# Side-chain fit at a helical site on a Eubacteriales metallopeptidase

Burying nonpolar surface favors association, but a polar group buried with it loses its water and needs another partner. A binder faces both demands at this site on a metallopeptidase family protein from Eubacteriales, where hydrophobic side chains lie among polar and charged ones. All structures and binding outcomes described here are computed, and none has been measured in an assay.

Target sequence: MSELNFPSVEVIENILSEIIDEIPEPFFEGLNGGIILVESPKPHPQSQAQLPLYIMGEYVSNALGKQIKIYYGSFKKVHPDASLESLKALLKHTLIHEFTHHLEYRAGLRDLEIQDAKDLQHYKSKLKG

The starting design is an 86-residue helical minibinder: SEEENERLLELFKLFKRLVRAEGDEEERRRVEAEIMRLVRSLGLSLDDPLVRFLALHAVMANPDYDPNAAEEEADRYLRRIRRRYQ

Predicted complex (target, then binder):
Amino acid sequence: MSELNFPSVEVIENILSEIIDEIPEPFFEGLNGGIILVESPKPHPQSQAQLPLYIMGEYVSNALGKQIKIYYGSFKKVHPDASLESLKALLKHTLIHEFTHHLEYRAGLRDLEIQDAKDLQHYKSKLKG
Amino acid sequence: SEEENERLLELFKLFKRLVRAEGDEEERRRVEAEIMRLVRSLGLSLDDPLVRFLALHAVMANPDYDPNAAEEEADRYLRRIRRRYQ
């Protein structure tokens, strides 16, 4: 018997839509590329086989301007057995993190860029231990 | 308006400073005063959904936040300011 252990792309899209609806309209200014769900996983460029690292979401520039990508495949790789309730919380955390990059960019801040670099250094220290 | 959007972004920055000021009472008090001045300049109250959203967002943007306590933590920050400034 075939069972789906992880929700479909459509289910995750619906969850994201609900979270997006909670964001007040003024904060979307400048996010011309919107928020998209990407089916494939995205390994971090510095990922190592013994301790895999996946990008869950990204705040990027493209032809439309600024865009947020959420990687469905990364969630499936990292949280294959998560309950729907847990996935909602994880997706919200990821989206808020990427949306904070957008707010910081508009405000001229770099706090999350600095923290992301610190998180990567912490990851690298685990590889050495 | 553009001016209102800039003030909302500044309010976001102040809430982020408030979260980072935990354990530093002098900085906390200074940031709380600035938050209240800015909220008033926007014609808002600490109960306004925009203000609560920014407080919550600042808490949840902290990489070490507790997802089970995030709303309570944001409400705690707002309640502390409210007690000082009515």

The binder faces the target mainly with helices 1 and 3. Every mutation is in the binder, and each variant is built on and compared with the baseline, the best design up to that point.

## 1. L54K and Y65F

L54 in helix 3 packs against target F27, while the loop residue Y65 grazes target H93. With both mutated, predicted affinity falls sharply, and no reliable binding mode emerges. Placing a charge against an aromatic ring is a plausible cause, but its effect cannot be separated from the loss of the tyrosine hydroxyl.

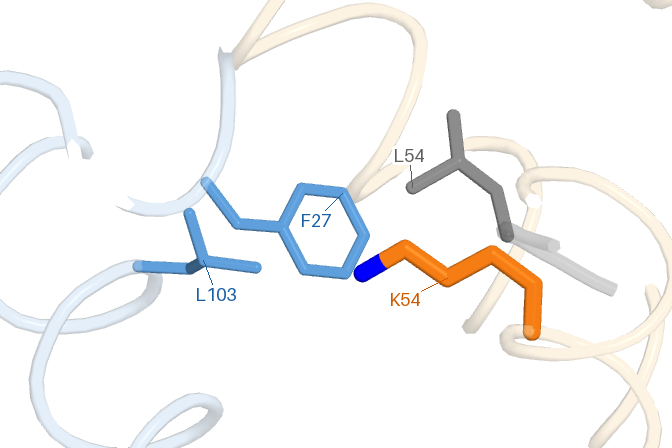
L54K near target F27 and L103, with the old side chain gray, the new one orange and target residues blue. Dashes in these pictures mark polar contacts in a single prediction; the text counts only contacts that most of the models share.

## 2. F53M

F53 in helix 3 rests on target I23, P24 and F27. Methionine is predicted to stabilize the complex and enters the baseline. It touches target E22, P24 and F27, and binder H57 now reaches F27 too. The flexible side chain may leave the histidine more room to settle.

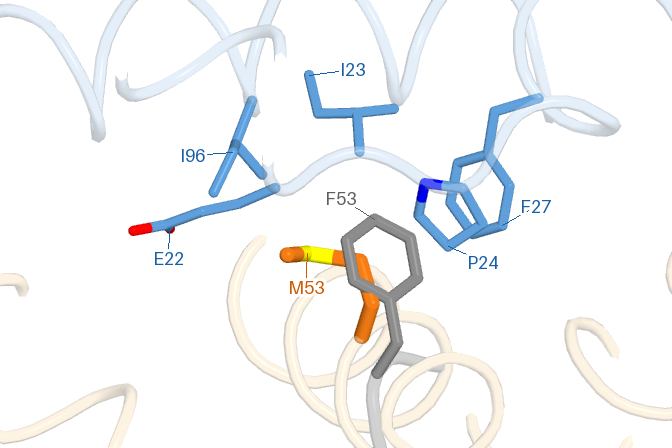
F53M with target E22, I23, P24, F27 and I96.

## 3. M60I

Farther along helix 3, M60 lies against target H93 and I96. Isoleucine leaves predicted affinity essentially unchanged and is not retained. It keeps I96 and exchanges H93 for target T100, apparently an even trade.

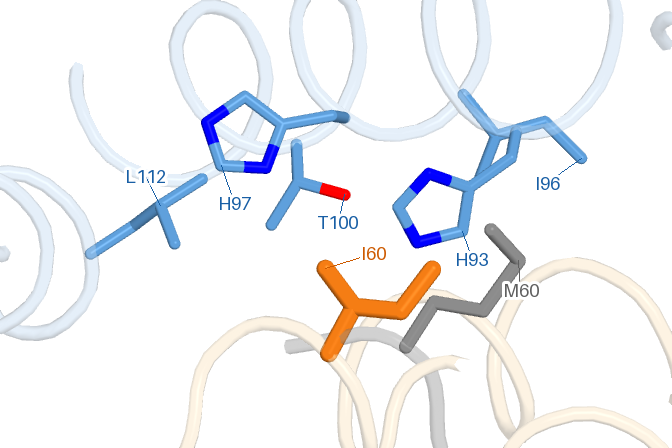
M60I with target H93, I96, H97 and T100.

## 4. M60V

The same methionine, on target H93 and I96, now becomes valine. Predicted affinity rises, and V60 joins the baseline. Valine contacts target I96 and T100, and binder N5 gains a hydrogen bond to target R106. Since isoleucine has the same partners without the benefit, the smaller size may let the helix seat more comfortably.

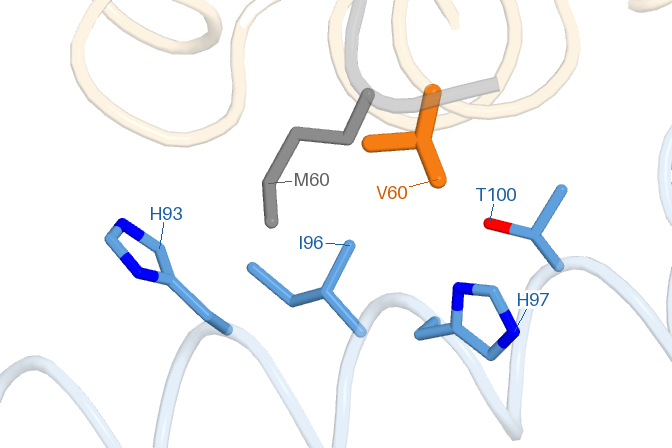
M60V with target H93, I96, H97 and T100.

## 5. P63V

P63, in the loop after helix 3, only brushes target Q115. Valine is predicted to destabilize the complex severely, leaving the binder's placement uncertain. So light a contact cannot explain this; proline's restricted backbone may be shaping the loop.

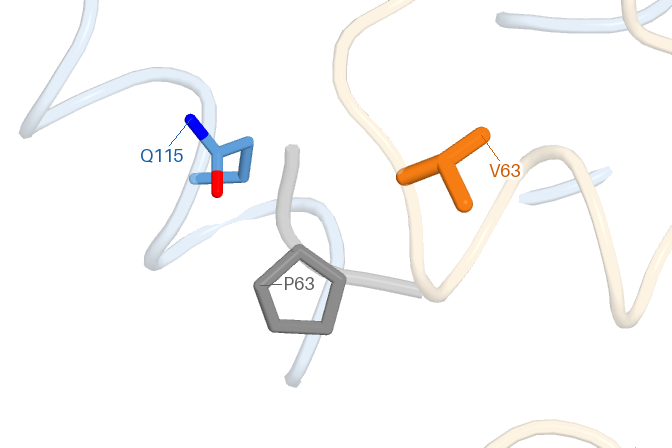
P63V near target Q115, with the variant laid onto the earlier design's pose.

## 6. P49S

P49 in helix 3 makes glancing contact with target P24. With serine, predicted affinity holds steady, and the baseline stands. S49 has no persistent partner and binder N5 loses its hydrogen bond to target R106, suggesting that neither contact contributes much.

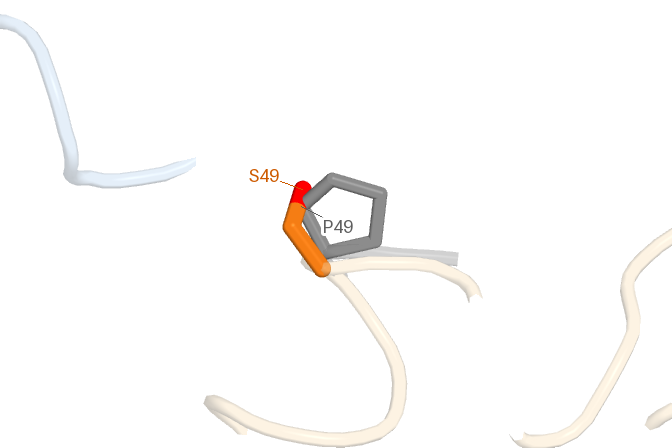
P49S, with no target residue close enough to be drawn.

## 7. P63K and D64E

In the binder's loop, P63 skims target Q115 and D64 forms a backbone hydrogen bond with it. The two mutations together lower predicted affinity. K63 finds no steady partner, E64 lies near the like charge of target D119, and binder N5 loses its bond to target R106. Repulsion and a looser loop could both contribute.

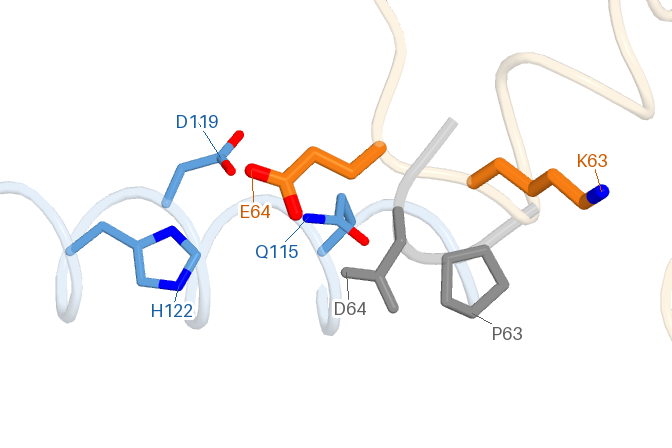
P63K and D64E with target Q115, D119 and H122.

## 8. L54W and H57I

L54 contacts target F27, and H57, central to helix 3, contacts target F27, I96, F99, T100 and L103. Predicted affinity falls steeply for this pair, and no convincing complex is modelled. Tryptophan may be too bulky, or the β-branched isoleucine may fit poorly; the variant does not distinguish them.

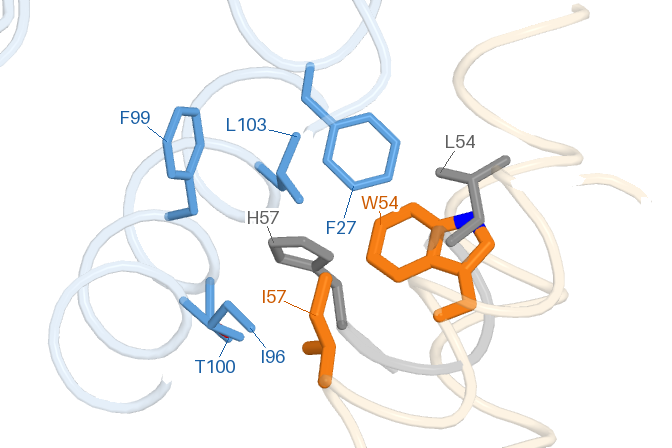
L54W and H57I with target F27, I96, F99, T100 and L103.

## 9. R20M

R20 in helix 1 forms a salt bridge with target D111 in the starting model, but hardly reaches it in the present baseline. Methionine has little effect on predicted affinity and is set aside. It makes no lasting contact, which suggests that this peripheral charge is dispensable.

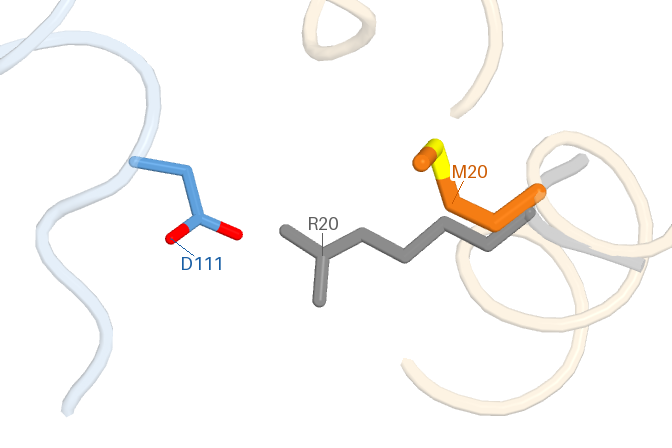
R20M near target D111.

## 10. F12Q and A61V

F12 in helix 1 packs on target L103 and E104, and A61 in helix 3 also meets E104. The pair is predicted to destabilize the complex greatly, and the binder has no well-defined pose. Glutamine removes a broad nonpolar surface and valine adds bulk at a close contact, so either could be responsible.

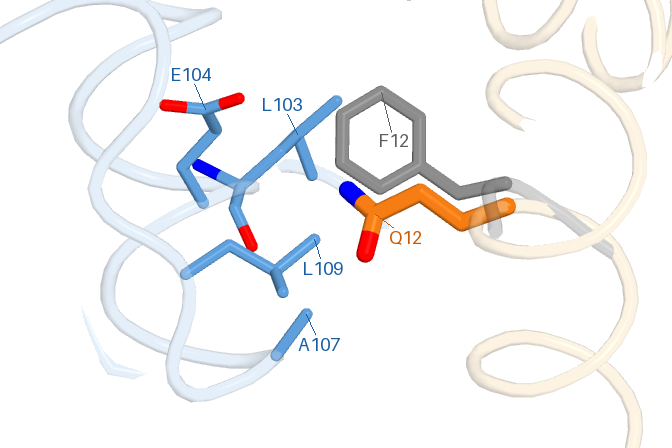
F12Q near target L103, E104, A107 and L109, with the variant laid onto the earlier design's pose.

## 11. N68H

The loop residue N68 has no regular contact with the target. Predicted affinity stays level with histidine, so the baseline is kept. H68 likewise remains off the interface, and the hydrogen bond from binder N5 to target R106 again disappears without evident cost.

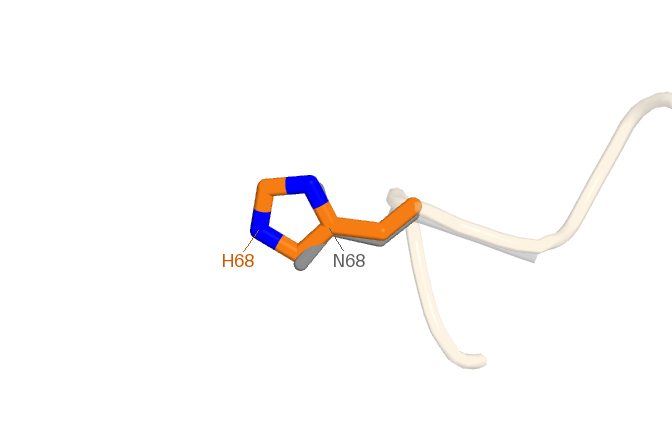
N68H, with the old binder laid onto the new pose and no target residue near enough to be drawn.

## 12. H57Y

H57 is enclosed by target F27, I96, F99, T100 and L103. Tyrosine causes a large fall in predicted affinity, with no dependable pose. Its longer side chain probably exceeds the space available between the two proteins.

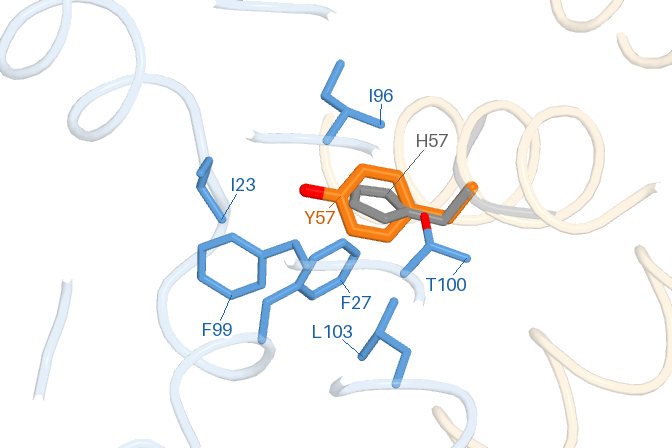
H57Y with target I23, F27, I96, F99, T100 and L103.

## 13. R29A and H57L

R29 in helix 2 lies off the interface, whereas H57 occupies the target surface around F27, T100 and L103. The combination is neutral for predicted affinity and is not adopted. A29 remains out of contact, and L57 keeps those partners but loses target I96 and F99. Binder M53 gains I96 and binder L9 gains L103, which may compensate. Position 57 thus appears to tolerate a nonpolar residue of moderate size.

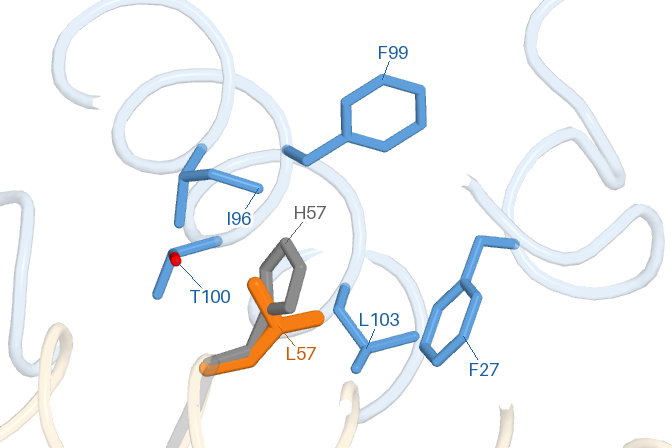
H57L with target F27, I96, F99, T100 and L103.

## 14. N5R

N5 in helix 1 hydrogen-bonds to target R106. Arginine is predicted to destabilize the complex strongly, and no credible binding mode remains. Other variants shed this bond harmlessly, so a likelier cause is the long, positive side chain introduced beside the target's own arginine.

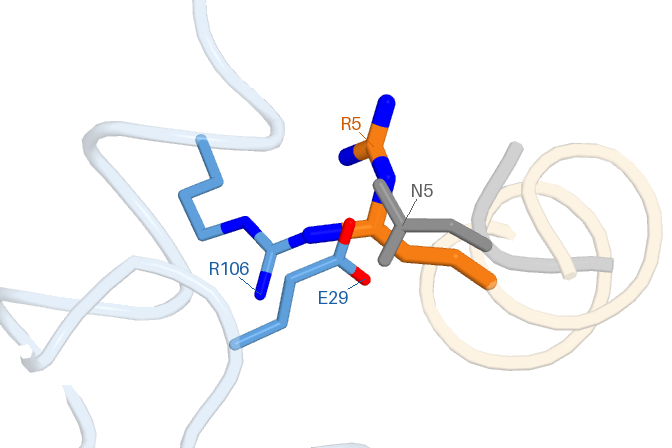
N5R with target E29 and R106.

## 15. P67F

The loop residue P67 lightly touches target H93. Phenylalanine brings no appreciable change in predicted affinity and is not carried forward. F67 packs on H93, and binder V60 gains target H97. However, binder K16 loses its packing on target L109 and its salt bridge to target D111, and the bond from binder N5 to target R106 lapses. The gains and losses may cancel.

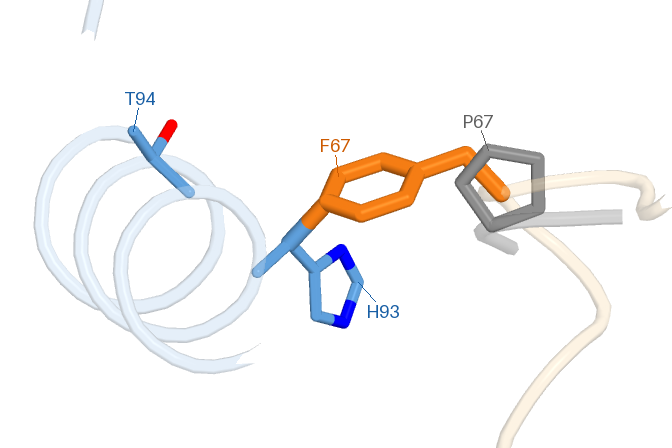
P67F with target H93 and T94.

## 16. H57N

H57 packs among target F27, I96, F99, T100 and L103. With asparagine, predicted affinity rises, giving a new baseline. N57 hydrogen-bonds to T100 and packs on L103, while binder M53 leaves target P24 and gains I96 and F99. The compact amide seems to satisfy the polar threonine, as leucine cannot, while yielding the hydrophobic surface to its neighbor.

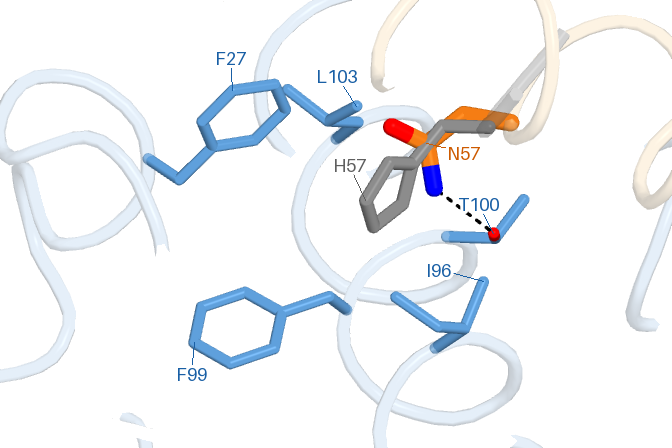
H57N with target F27, I96, F99, T100 and L103.

## 17. L50K

L50, early in helix 3, covers target P24 and P26. Predicted affinity falls with lysine, so the baseline keeps leucine. K50 still touches both prolines, but binder M53 loses target F99 and binder L9 loses target A107. The cost may come from this looser packing elsewhere.

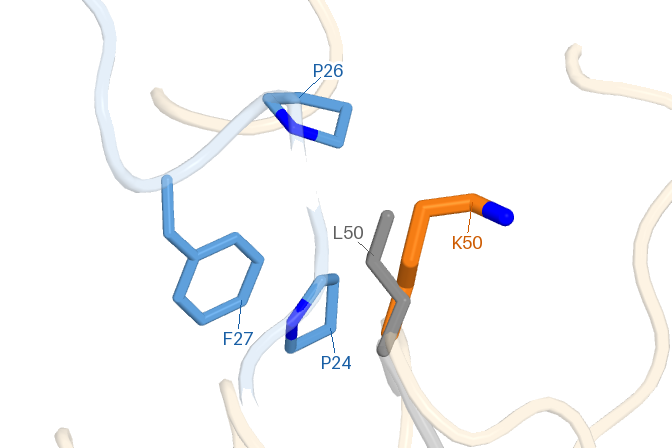
L50K with target P24, P26 and F27.

## 18. L50K and M53F

L50 sits on target P24 and P26, and M53 on target I23, F27, I96 and F99. Together, the mutations are predicted to stabilize the complex, and both enter the baseline. F53 keeps methionine's partners and adds P24, while K50 extends to F27, presumably through its aliphatic stem. Binder L8 also gains F27, and binder N57 adds packing and a hydrogen bond to the backbone of target T100. Binder L9 loses target A107, and binder D64 loses its bond to target Q115.

Comparison with variant 17 shows that phenylalanine is favored when K50 is present, though not that lysine itself helps. The reversal of variant 2 suggests that the ring fits better now that its neighbors, notably position 57, have changed.

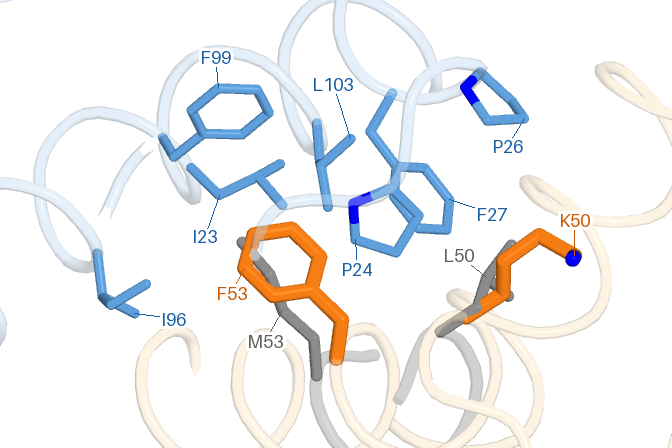
L50K and M53F with target I23, P24, P26, F27, I96, F99 and L103.

## 19. E71Y

E71 in helix 4 forms a salt bridge with target K92. Tyrosine leaves predicted affinity much as it was, and glutamate stays. Y71 packs against K92, apparently replacing the ion pair with a contact of similar value.

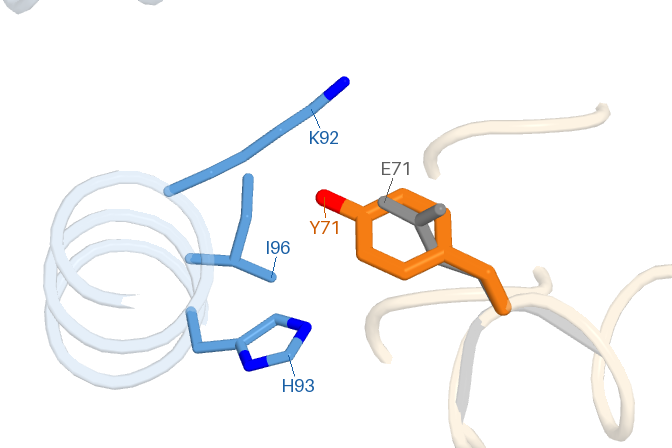
E71Y with target K92, H93 and I96.

## What the predictions favor at this site

Variant 18 is the best design overall, differing from the start by L50K, H57N and M60V. Its predicted affinity is far higher, and its interface is modelled with confidence.

Final sequence: SEEENERLLELFKLFKRLVRAEGDEEERRRVEAEIMRLVRSLGLSLDDPKVRFLALNAVVANPDYDPNAAEEEADRYLRRIRRRYQ

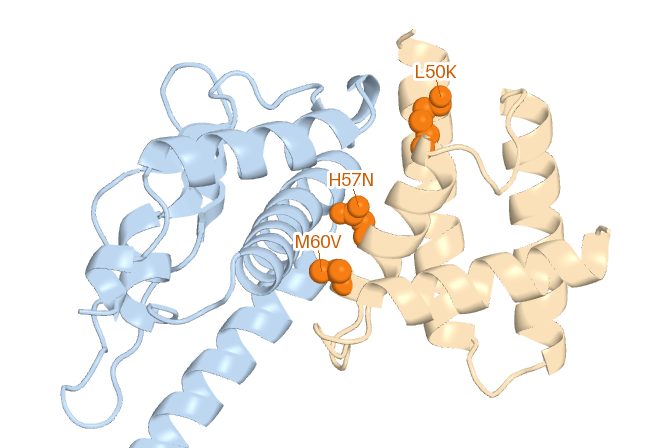
The final complex, with the target pale blue, the binder pale orange and side chains that differ from the start as orange spheres.

The predictions favor a hydrophobic core with a well-placed polar residue. On helix 3, binder position 53 should span target I23, P24, F27, I96 and F99, with phenylalanine preferred in the final setting. Position 57 does best with a small amide that hydrogen-bonds to target T100, and position 60 with a compact valine beside it. Lysine at 50 is accommodated over target P24 and P26 when paired with F53.

Binder L8 and L54 cover target F27, and binder F12 lies on target L103 and E104. These are best kept nonpolar and similar in size, although L8 is untested and the others change only in pairs. Binder K16, also untested, supplies a positive charge to target E104 and D111, while positions 20, 49, 67, 68 and 71 tolerate the substitutions tried.

The predictions disfavor a large aromatic residue at binder position 57, arginine at 5 beside target R106, and replacement of binder P63, and they suggest caution with negative charge near target D119. Positions 50, 53 and 57 are best chosen together, since the preferred side chain at one appears to depend on the others.